# Designing a minibinder for an SMI1/KNR4 family protein

Target, an SMI1/KNR4 family protein: MTSEPPYADRFLGEFRELEHGNPDGPSLIAAVRSEGHPYEADLVRYLRAGSVLAATGSAVYDFLSPTGEFIDGLHLLTDGEWFWHTDLAHYVERYHVPVDDRFVDHARHRGWIPPQLCDDQLMQIADTLFPGDEA

Starting binder: RLPPFFKKKDFILIFPDKEYGLLAKIRNKNGNESEDYIPIEDESDDLKILEAKLIDNFLKVVVEGKKYIYILIFKEEDNKFKLDAVKREPKKLQ

The two are predicted to dock like this:
Amino acid sequence: MTSEPPYADRFLGEFRELEHGNPDGPSLIAAVRSEGHPYEADLVRYLRAGSVLAATGSAVYDFLSPTGEFIDGLHLLTDGEWFWHTDLAHYVERYHVPVDDRFVDHARHRGWIPPQLCDDQLMQIADTLFPGDEA
Amino acid sequence: RLPPFFKKKDFILIFPDKEYGLLAKIRNKNGNESEDYIPIEDESDDLKILEAKLIDNFLKVVVEGKKYIYILIFKEEDNKFKLDAVKREPKKLQ
Repeated sequence: MTSEPPYADRFLGEFRELEHGNPDGPSLIAAVRSEGHPYEADLVRYLRAGSVLAATGSAVYDFLSPTGEFIDGLHLLTDGEWFWHTDLAHYVERYHVPVDDRFVDHARHRGWIPPQLCDDQLMQIADTLFPGDEA
Repeated sequence: RLPPFFKKKDFILIFPDKEYGLLAKIRNKNGNESEDYIPIEDESDDLKILEAKLIDNFLKVVVEGKKYIYILIFKEEDNKFKLDAVKREPKKLQ
């Protein structure tokens, strides 16, 4: 087991309440806000435009909804430097959950358009994150 | 470290490969891995996963290419996923 994970601080939305989150992460419930930042619509659009690095056959549901509203399939998205799941945009849009300011600055400098990643970049990132392949 | 959800979920990565078509790398919930190269007649470098859904022991993955939509069906047997079916459909013009 390696102790040198690249991208270790580049995962967004690792809330402790979510099964796909991080049990040591921040609270999703505590992150709810009454209103979003002025850039919220741009941020949501950016998050939804991420590239799918890994897909699952599972779905994600709104943890905060009393009826468990369906959001999307559970997938890992990226812009090449940051990583998040398909439900993050929903929490930002509906519950105004904030994200890491470093990511917001990064997305703003890209004009709120994630870069088009080439296949070699995606493969290299995947090999780094999922080293279960025999190298 | 790996995100926790990869420890308990089936997941798939799809990569285009100019020589071999489409590379699918799958890891089941127990960490057992498989790879499949799927020949495709799409020349696009922009293969995009549109949908992935697990129903019983079948994983359905829908991939959008430049010319076609590919429907890949993987079946989990003996604690590993194997490619069971490939269907392609031309993209319709509007």

All structures and binding outcomes here are predictions from modeled complexes, not measurements.

## Candidate 1

Q: Would the F6G variant bind the target more weakly than the starting binder, or more strongly?

A: Far more weakly, the prediction says. F6, in the binder's first helix, rests against target A54, L76 and F130. Glycine has no side chain to cover this hydrophobic patch, which may explain why no reliable bound pose emerges. The starting binder remains the parent sequence.

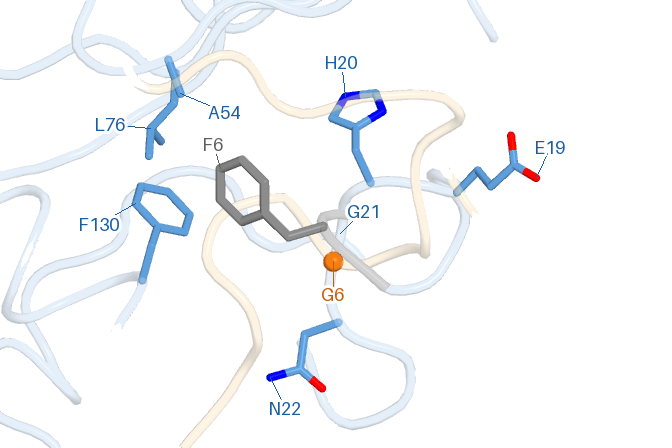
F6G overlaid on the earlier pose near target A54, L76 and F130, with the old side chain gray, the new residue orange and target residues blue. The close-ups each come from a single predicted structure, whose polar contacts are dashed; the discussion ignores those that don't recur across predictions.

## Candidate 2

Q: Do I12V and E33K strengthen or weaken the complex?

A: They are predicted to strengthen it. Binder V12 keeps isoleucine's packing and backbone hydrogen bond with target A55. Where E33 lies against target G132, K33 hydrogen-bonds to its backbone and forms a salt bridge with target E134. A positive charge plausibly suits this acidic tail, though neither change is tested alone. Both enter the parent sequence.

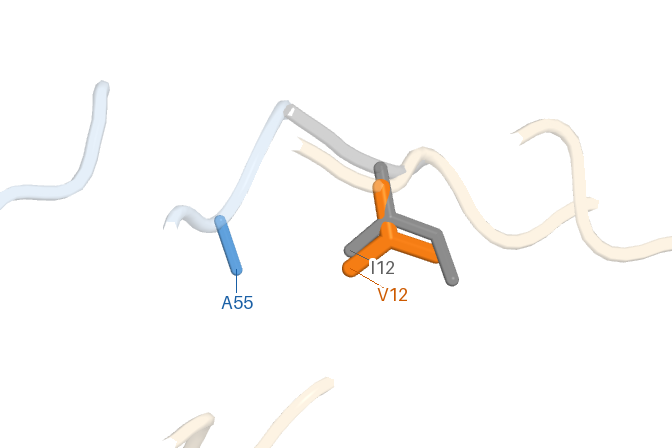
I12V beside target A55.

## Candidate 3

Q: Will L59H let the binder engage the target more strongly?

A: No, much weaker engagement is expected. L59, on the binder's fifth strand, only grazes target G57, yet the histidine variant cannot be placed with confidence. So slight a contact does not explain the loss.

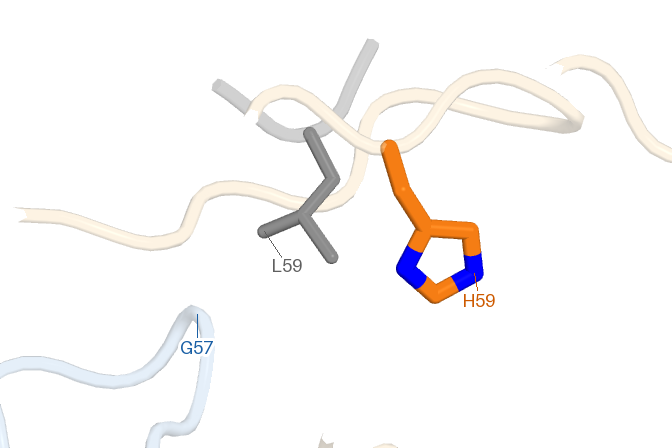
L59H near target G57.

## Candidate 4

Q: Is the binder worse after A52L than the parent sequence is?

A: Yes, its predicted binding is far worse. A52, on the binder's fourth strand, lightly touches target A55, T56 and H75. Leucine gives no dependable pose, perhaps because there is too little room for its bulk.

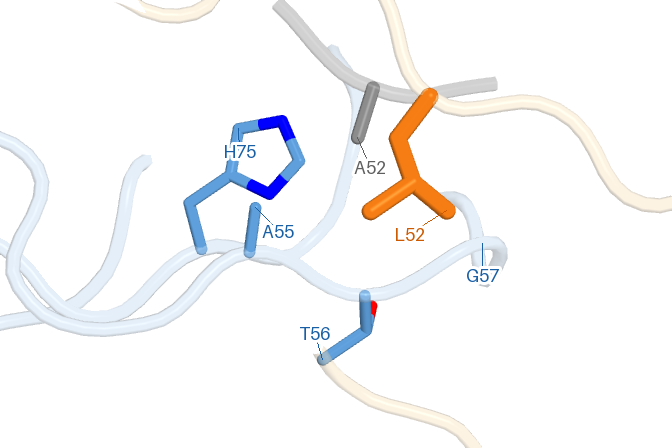
A52L with target A55, T56, G57 and H75.

## Candidate 5

Q: Does combining F6Y and F11E raise, lower or preserve binding?

A: It lowers predicted binding sharply. In the parent sequence, F6 contacts target A54, T56 and F130, and binder F11 also meets T56. The variant has no convincing pose. Burying a hydroxyl or a charge could be costly, but the two effects cannot be separated.

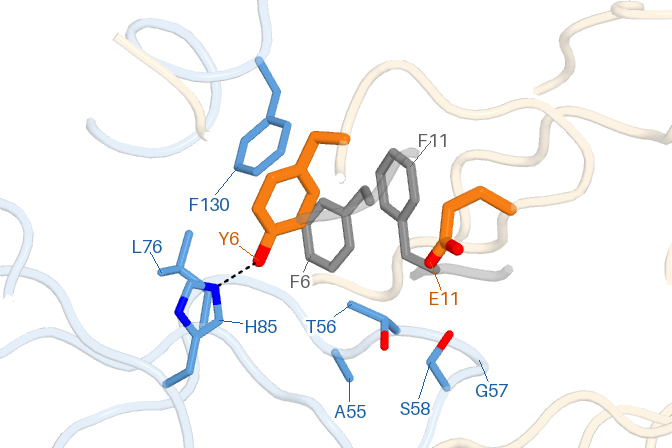
F6Y and F11E near target T56, L76 and F130.

## Candidate 6

Q: Would the K9Y variant bind more weakly than the parent sequence, or more strongly?

A: More strongly, according to the prediction. This binder loop position trades a salt bridge with target E19 for packing against H20, T56, S58 and L74. The broad aromatic ring probably offers more than the charge pair does. K9Y joins the parent sequence.

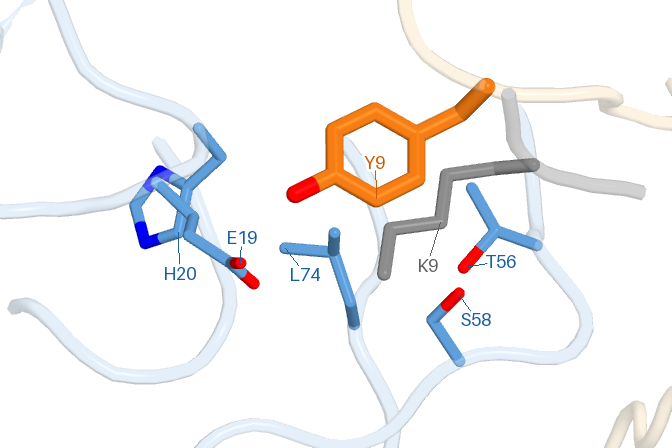
K9Y among target E19, H20, T56, S58 and L74.

## Candidate 7

Q: Do L23I and L59A strengthen or weaken the complex?

A: They greatly weaken the modeled complex, leaving its arrangement uncertain. Binder L23 has no persistent target contact, and L59 only brushes target G57. The contacts offer little explanation; the binder's own fold may be disturbed.

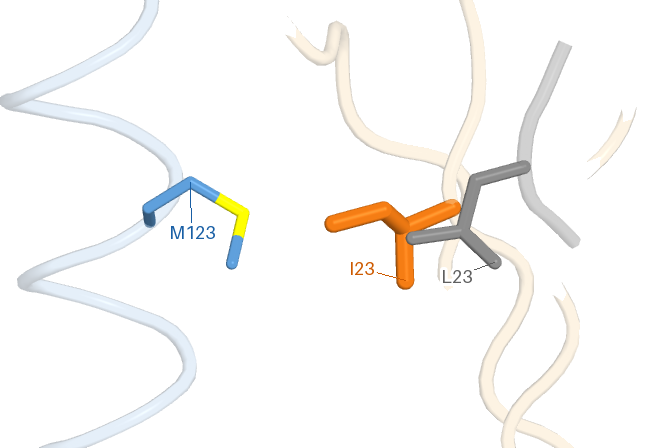
L23I with target M123.

## Candidate 8

Q: Will L13I and I49A let the binder engage the target more strongly?

A: No, far less strongly, as modeled. I13, on the binder's first strand, keeps leucine's contacts with target L53 and F130 but loses A54. Binder I49 covers target V52 and A55, whereas alanine hardly reaches V52. The backbone hydrogen bond from binder L54 to target G57 also disappears. Despite new contacts elsewhere, looser packing along the target strand is a likely cause.

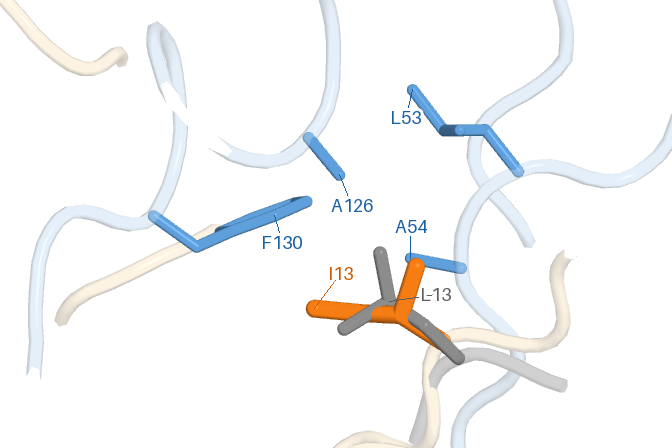
L13I with target L53, A54, A126 and F130.

## Candidate 9

Q: Is the binder worse after P4I and L47V than the parent sequence is?

A: No, it is predicted to bind better. Binder P4 touches target N22, while I4 meets the nonpolar ring of P23. Binder F5 also gains target A54 and H75, and binder K8 forms a salt bridge with target E19. Position 47 has no lasting contact either way, so P4I seems the likelier contributor, though it is not isolated. Both changes are carried forward.

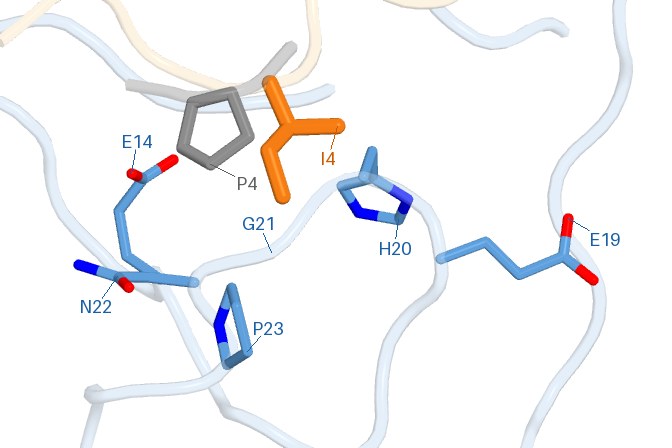
P4I beside target N22 and P23.

## Candidate 10

Q: Does F5L raise, lower or preserve binding?

A: It roughly preserves predicted binding. In the binder's first helix, leucine retains target T56, L74, H75 and L76 while giving up A54 and H85, and binder F6 picks up A54. A smaller hydrophobic side chain appears adequate, but the parent sequence keeps F5.

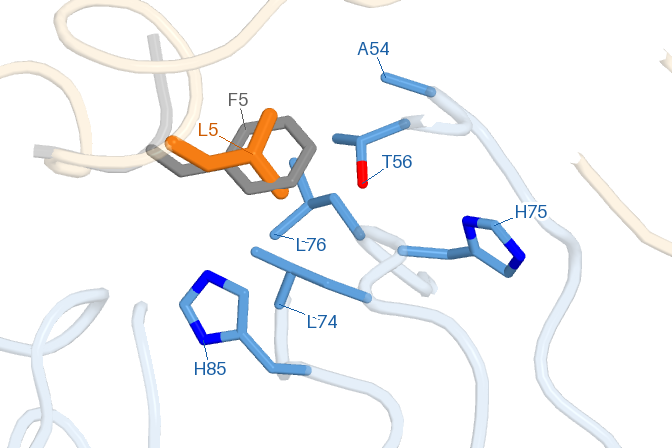
F5L among target T56, L74, H75 and L76.

## Candidate 11

Q: Would a variant with L13N and G65A bind more weakly than the parent sequence, or more strongly?

A: Much more weakly, by prediction. Binder L13 nestles against target L53, A54 and F130; asparagine replaces that packing with a hydrogen bond to the L53 backbone, probably a poor trade. Binder loop position 65 makes no steady target contact before or after.

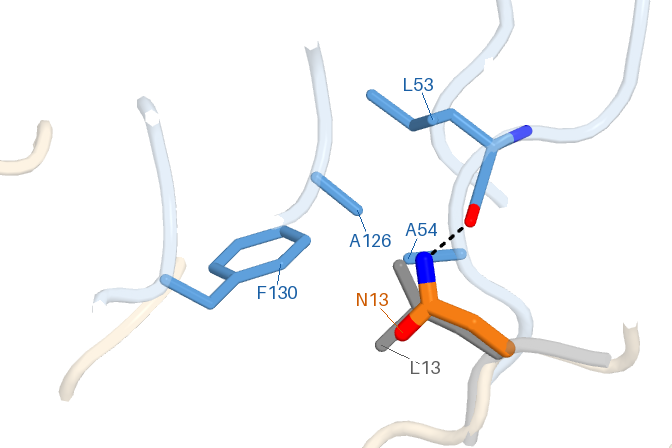
L13N near target L53, A54 and F130.

## Candidate 12

Q: Do L13N and N57D strengthen or weaken the complex?

A: They are expected to weaken it severely. Binder N13 again swaps hydrophobic packing for a hydrogen bond to target L53, while binder loop position 57 stays out of regular contact. Suspicion falls on the shared change, L13N.

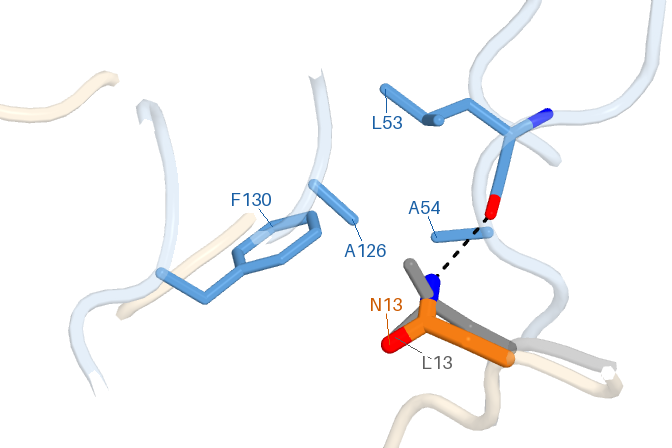
L13N with target L53, A54, A126 and F130.

## Candidate 13

Q: Will L13N alone let the binder engage the target more strongly?

A: No, computed binding is far weaker, so this change suffices for a large loss. Neither the hydrogen bond to target L53 nor a new salt bridge from binder K25 to target D133 appears to repay the loss of leucine's packing.

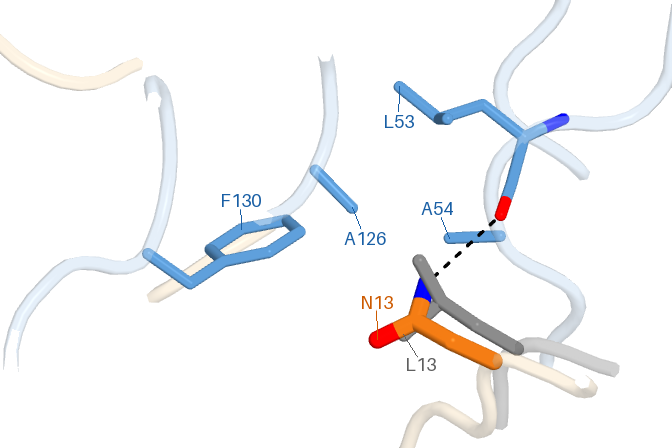
L13N beside target L53, A54 and F130.

## Candidate 14

Q: Is the binder worse after Y9S than the parent sequence is?

A: Yes, it is predicted to bind much worse. Serine hydrogen-bonds to target S58 but loses tyrosine's packing against H20, T56, S58 and L74. Binder F5 loses contacts too. This supports the idea that position 9 benefits from a large ring.

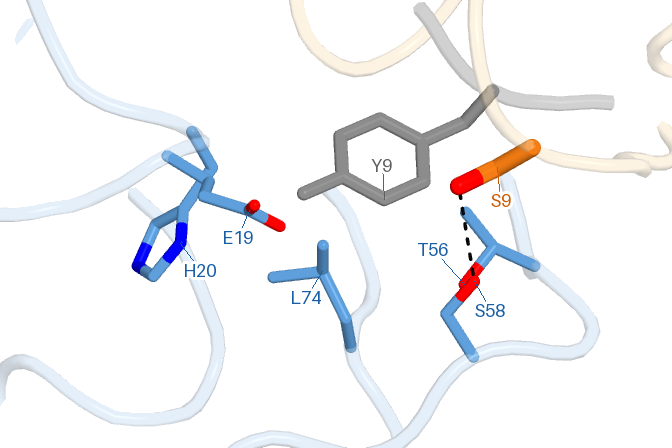
Y9S among target H20, T56, S58 and L74.

## Candidate 15

Q: Does combining F5L and L13N raise, lower or preserve binding?

A: It lowers predicted binding. Binder L5 holds target T56, L74 and L76 but loses A54, H75 and H85. Binder N13 hydrogen-bonds to target L53 and this time retains contact with F130, which might explain why the drop is milder than with L13N alone.

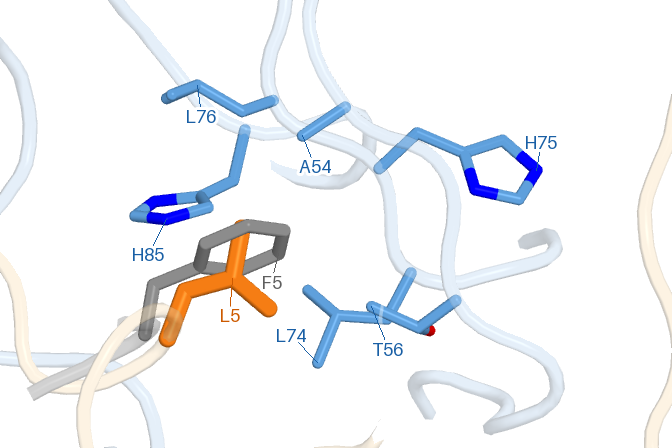
F5L near target T56, L74, L76 and H85.

## Candidate 16

Q: Would the I4K variant bind more weakly than the parent sequence, or more strongly?

A: More weakly, as computed. Lysine still lies against target P23, though binder F5 loses target H75. A branched, nonpolar side chain may suit the proline better, but the contacts differ too little to be sure.

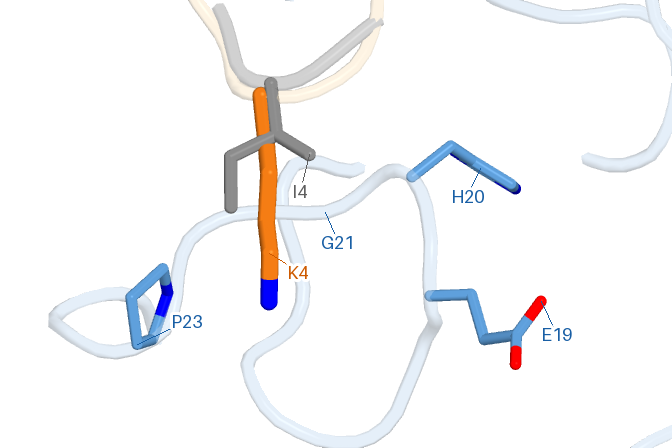
I4K beside target E19 and P23.

## Candidate 17

Q: Do K25R and S34A strengthen or weaken the complex?

A: They weaken the predicted complex greatly. Binder K25 scarcely reaches target D127, whereas arginine forms a salt bridge with it. Binder position 34 has no stable target contact in either form. Meanwhile, binder F5 loses target H75 and binder Y9 loses target T56. These losses may outweigh the bridge, but do not clearly explain so large a drop.

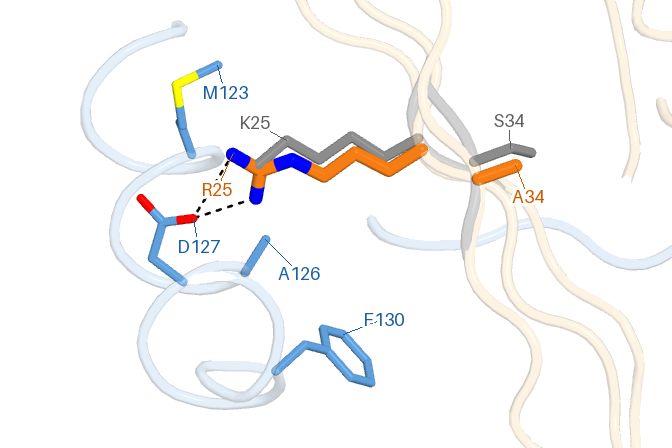
K25R and S34A with target M123, A126, D127 and F130.

## Candidate 18

Q: Will K8N and R27M let the binder engage the target more strongly?

A: No, less strongly, the prediction says. N8, in the binder's first helix, loses lysine's salt bridge with target E19. M27, on its second strand, settles against target F130, which arginine only skims. The lost charge pair may matter more, although either change could be responsible.

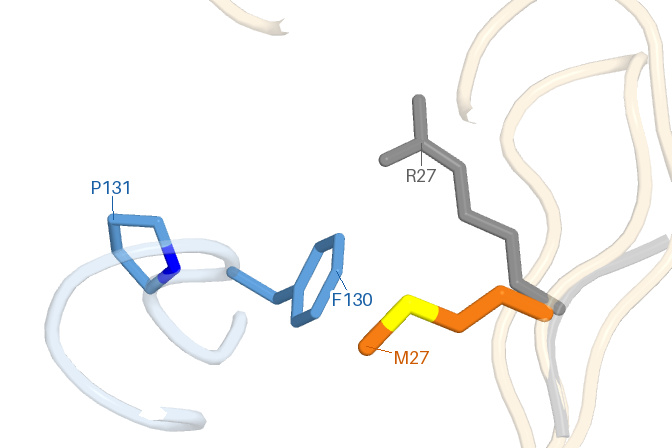
R27M near target F130 and P131.

## Candidate 19

Q: Is the binder worse after F15M and R27Y than the parent sequence is?

A: Yes, it is expected to bind worse. Binder F15 leans on L122 and M123 in a target helix, while methionine shifts to M123 and A126. Binder Y27 adds packing against target F130. Losing L122 could be the cost, but so could replacing R27, as in candidate 18.

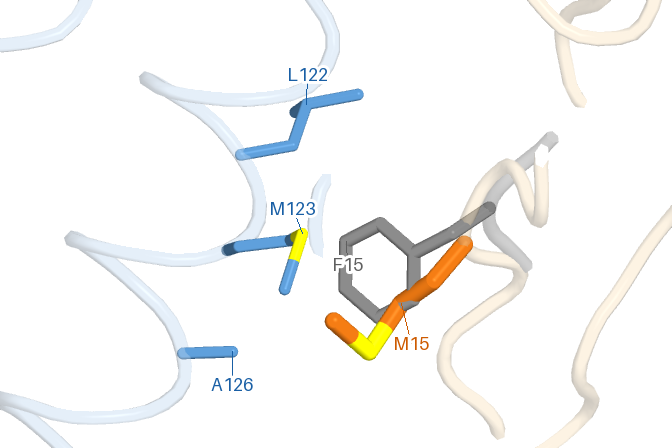
F15M beside target L122, M123 and A126.

## What this target wants from a binder

The best design is candidate 9, which carries P4I, K9Y, I12V, E33K and L47V. It has a confidently modeled interface and is predicted to bind far better than the starting binder.

Final sequence: RLPIFFKKYDFVLIFPDKEYGLLAKIRNKNGNKSEDYIPIEDESDDVKILEAKLIDNFLKVVVEGKKYIYILIFKEEDNKFKLDAVKREPKKLQ

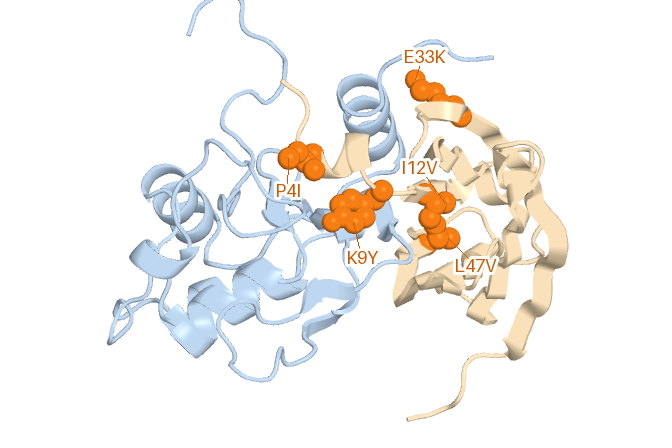
The final complex, with the target pale blue, the binder pale orange and side chains that differ from the start as orange spheres.

The predictions favor hydrophobic packing around target V52 to T56, L74 to L76 and F130. On the binder, that means phenylalanine or leucine at 5, phenylalanines at 6 and 11, leucine at 13 and isoleucine at 49, with tyrosine at 9 reaching target H20 and S58. Binder V12 and L54 make backbone hydrogen bonds with target A55 and G57, and binder F15 covers target L122 and M123.

Around this core, the favored design sets nonpolar I4 against target P23, and lysines at 8 and 33 opposite target E19 and E134. Support for binder positions 8, 11, 15, 33 and 49 comes from paired changes and is less certain.

The predictions argue against removing the rings at binder positions 6 and 9, making 13 polar, putting lysine at 4, adding bulk at 52 or replacing L59. A new hydrogen bond or salt bridge generally does not appear to compensate for lost packing on this target.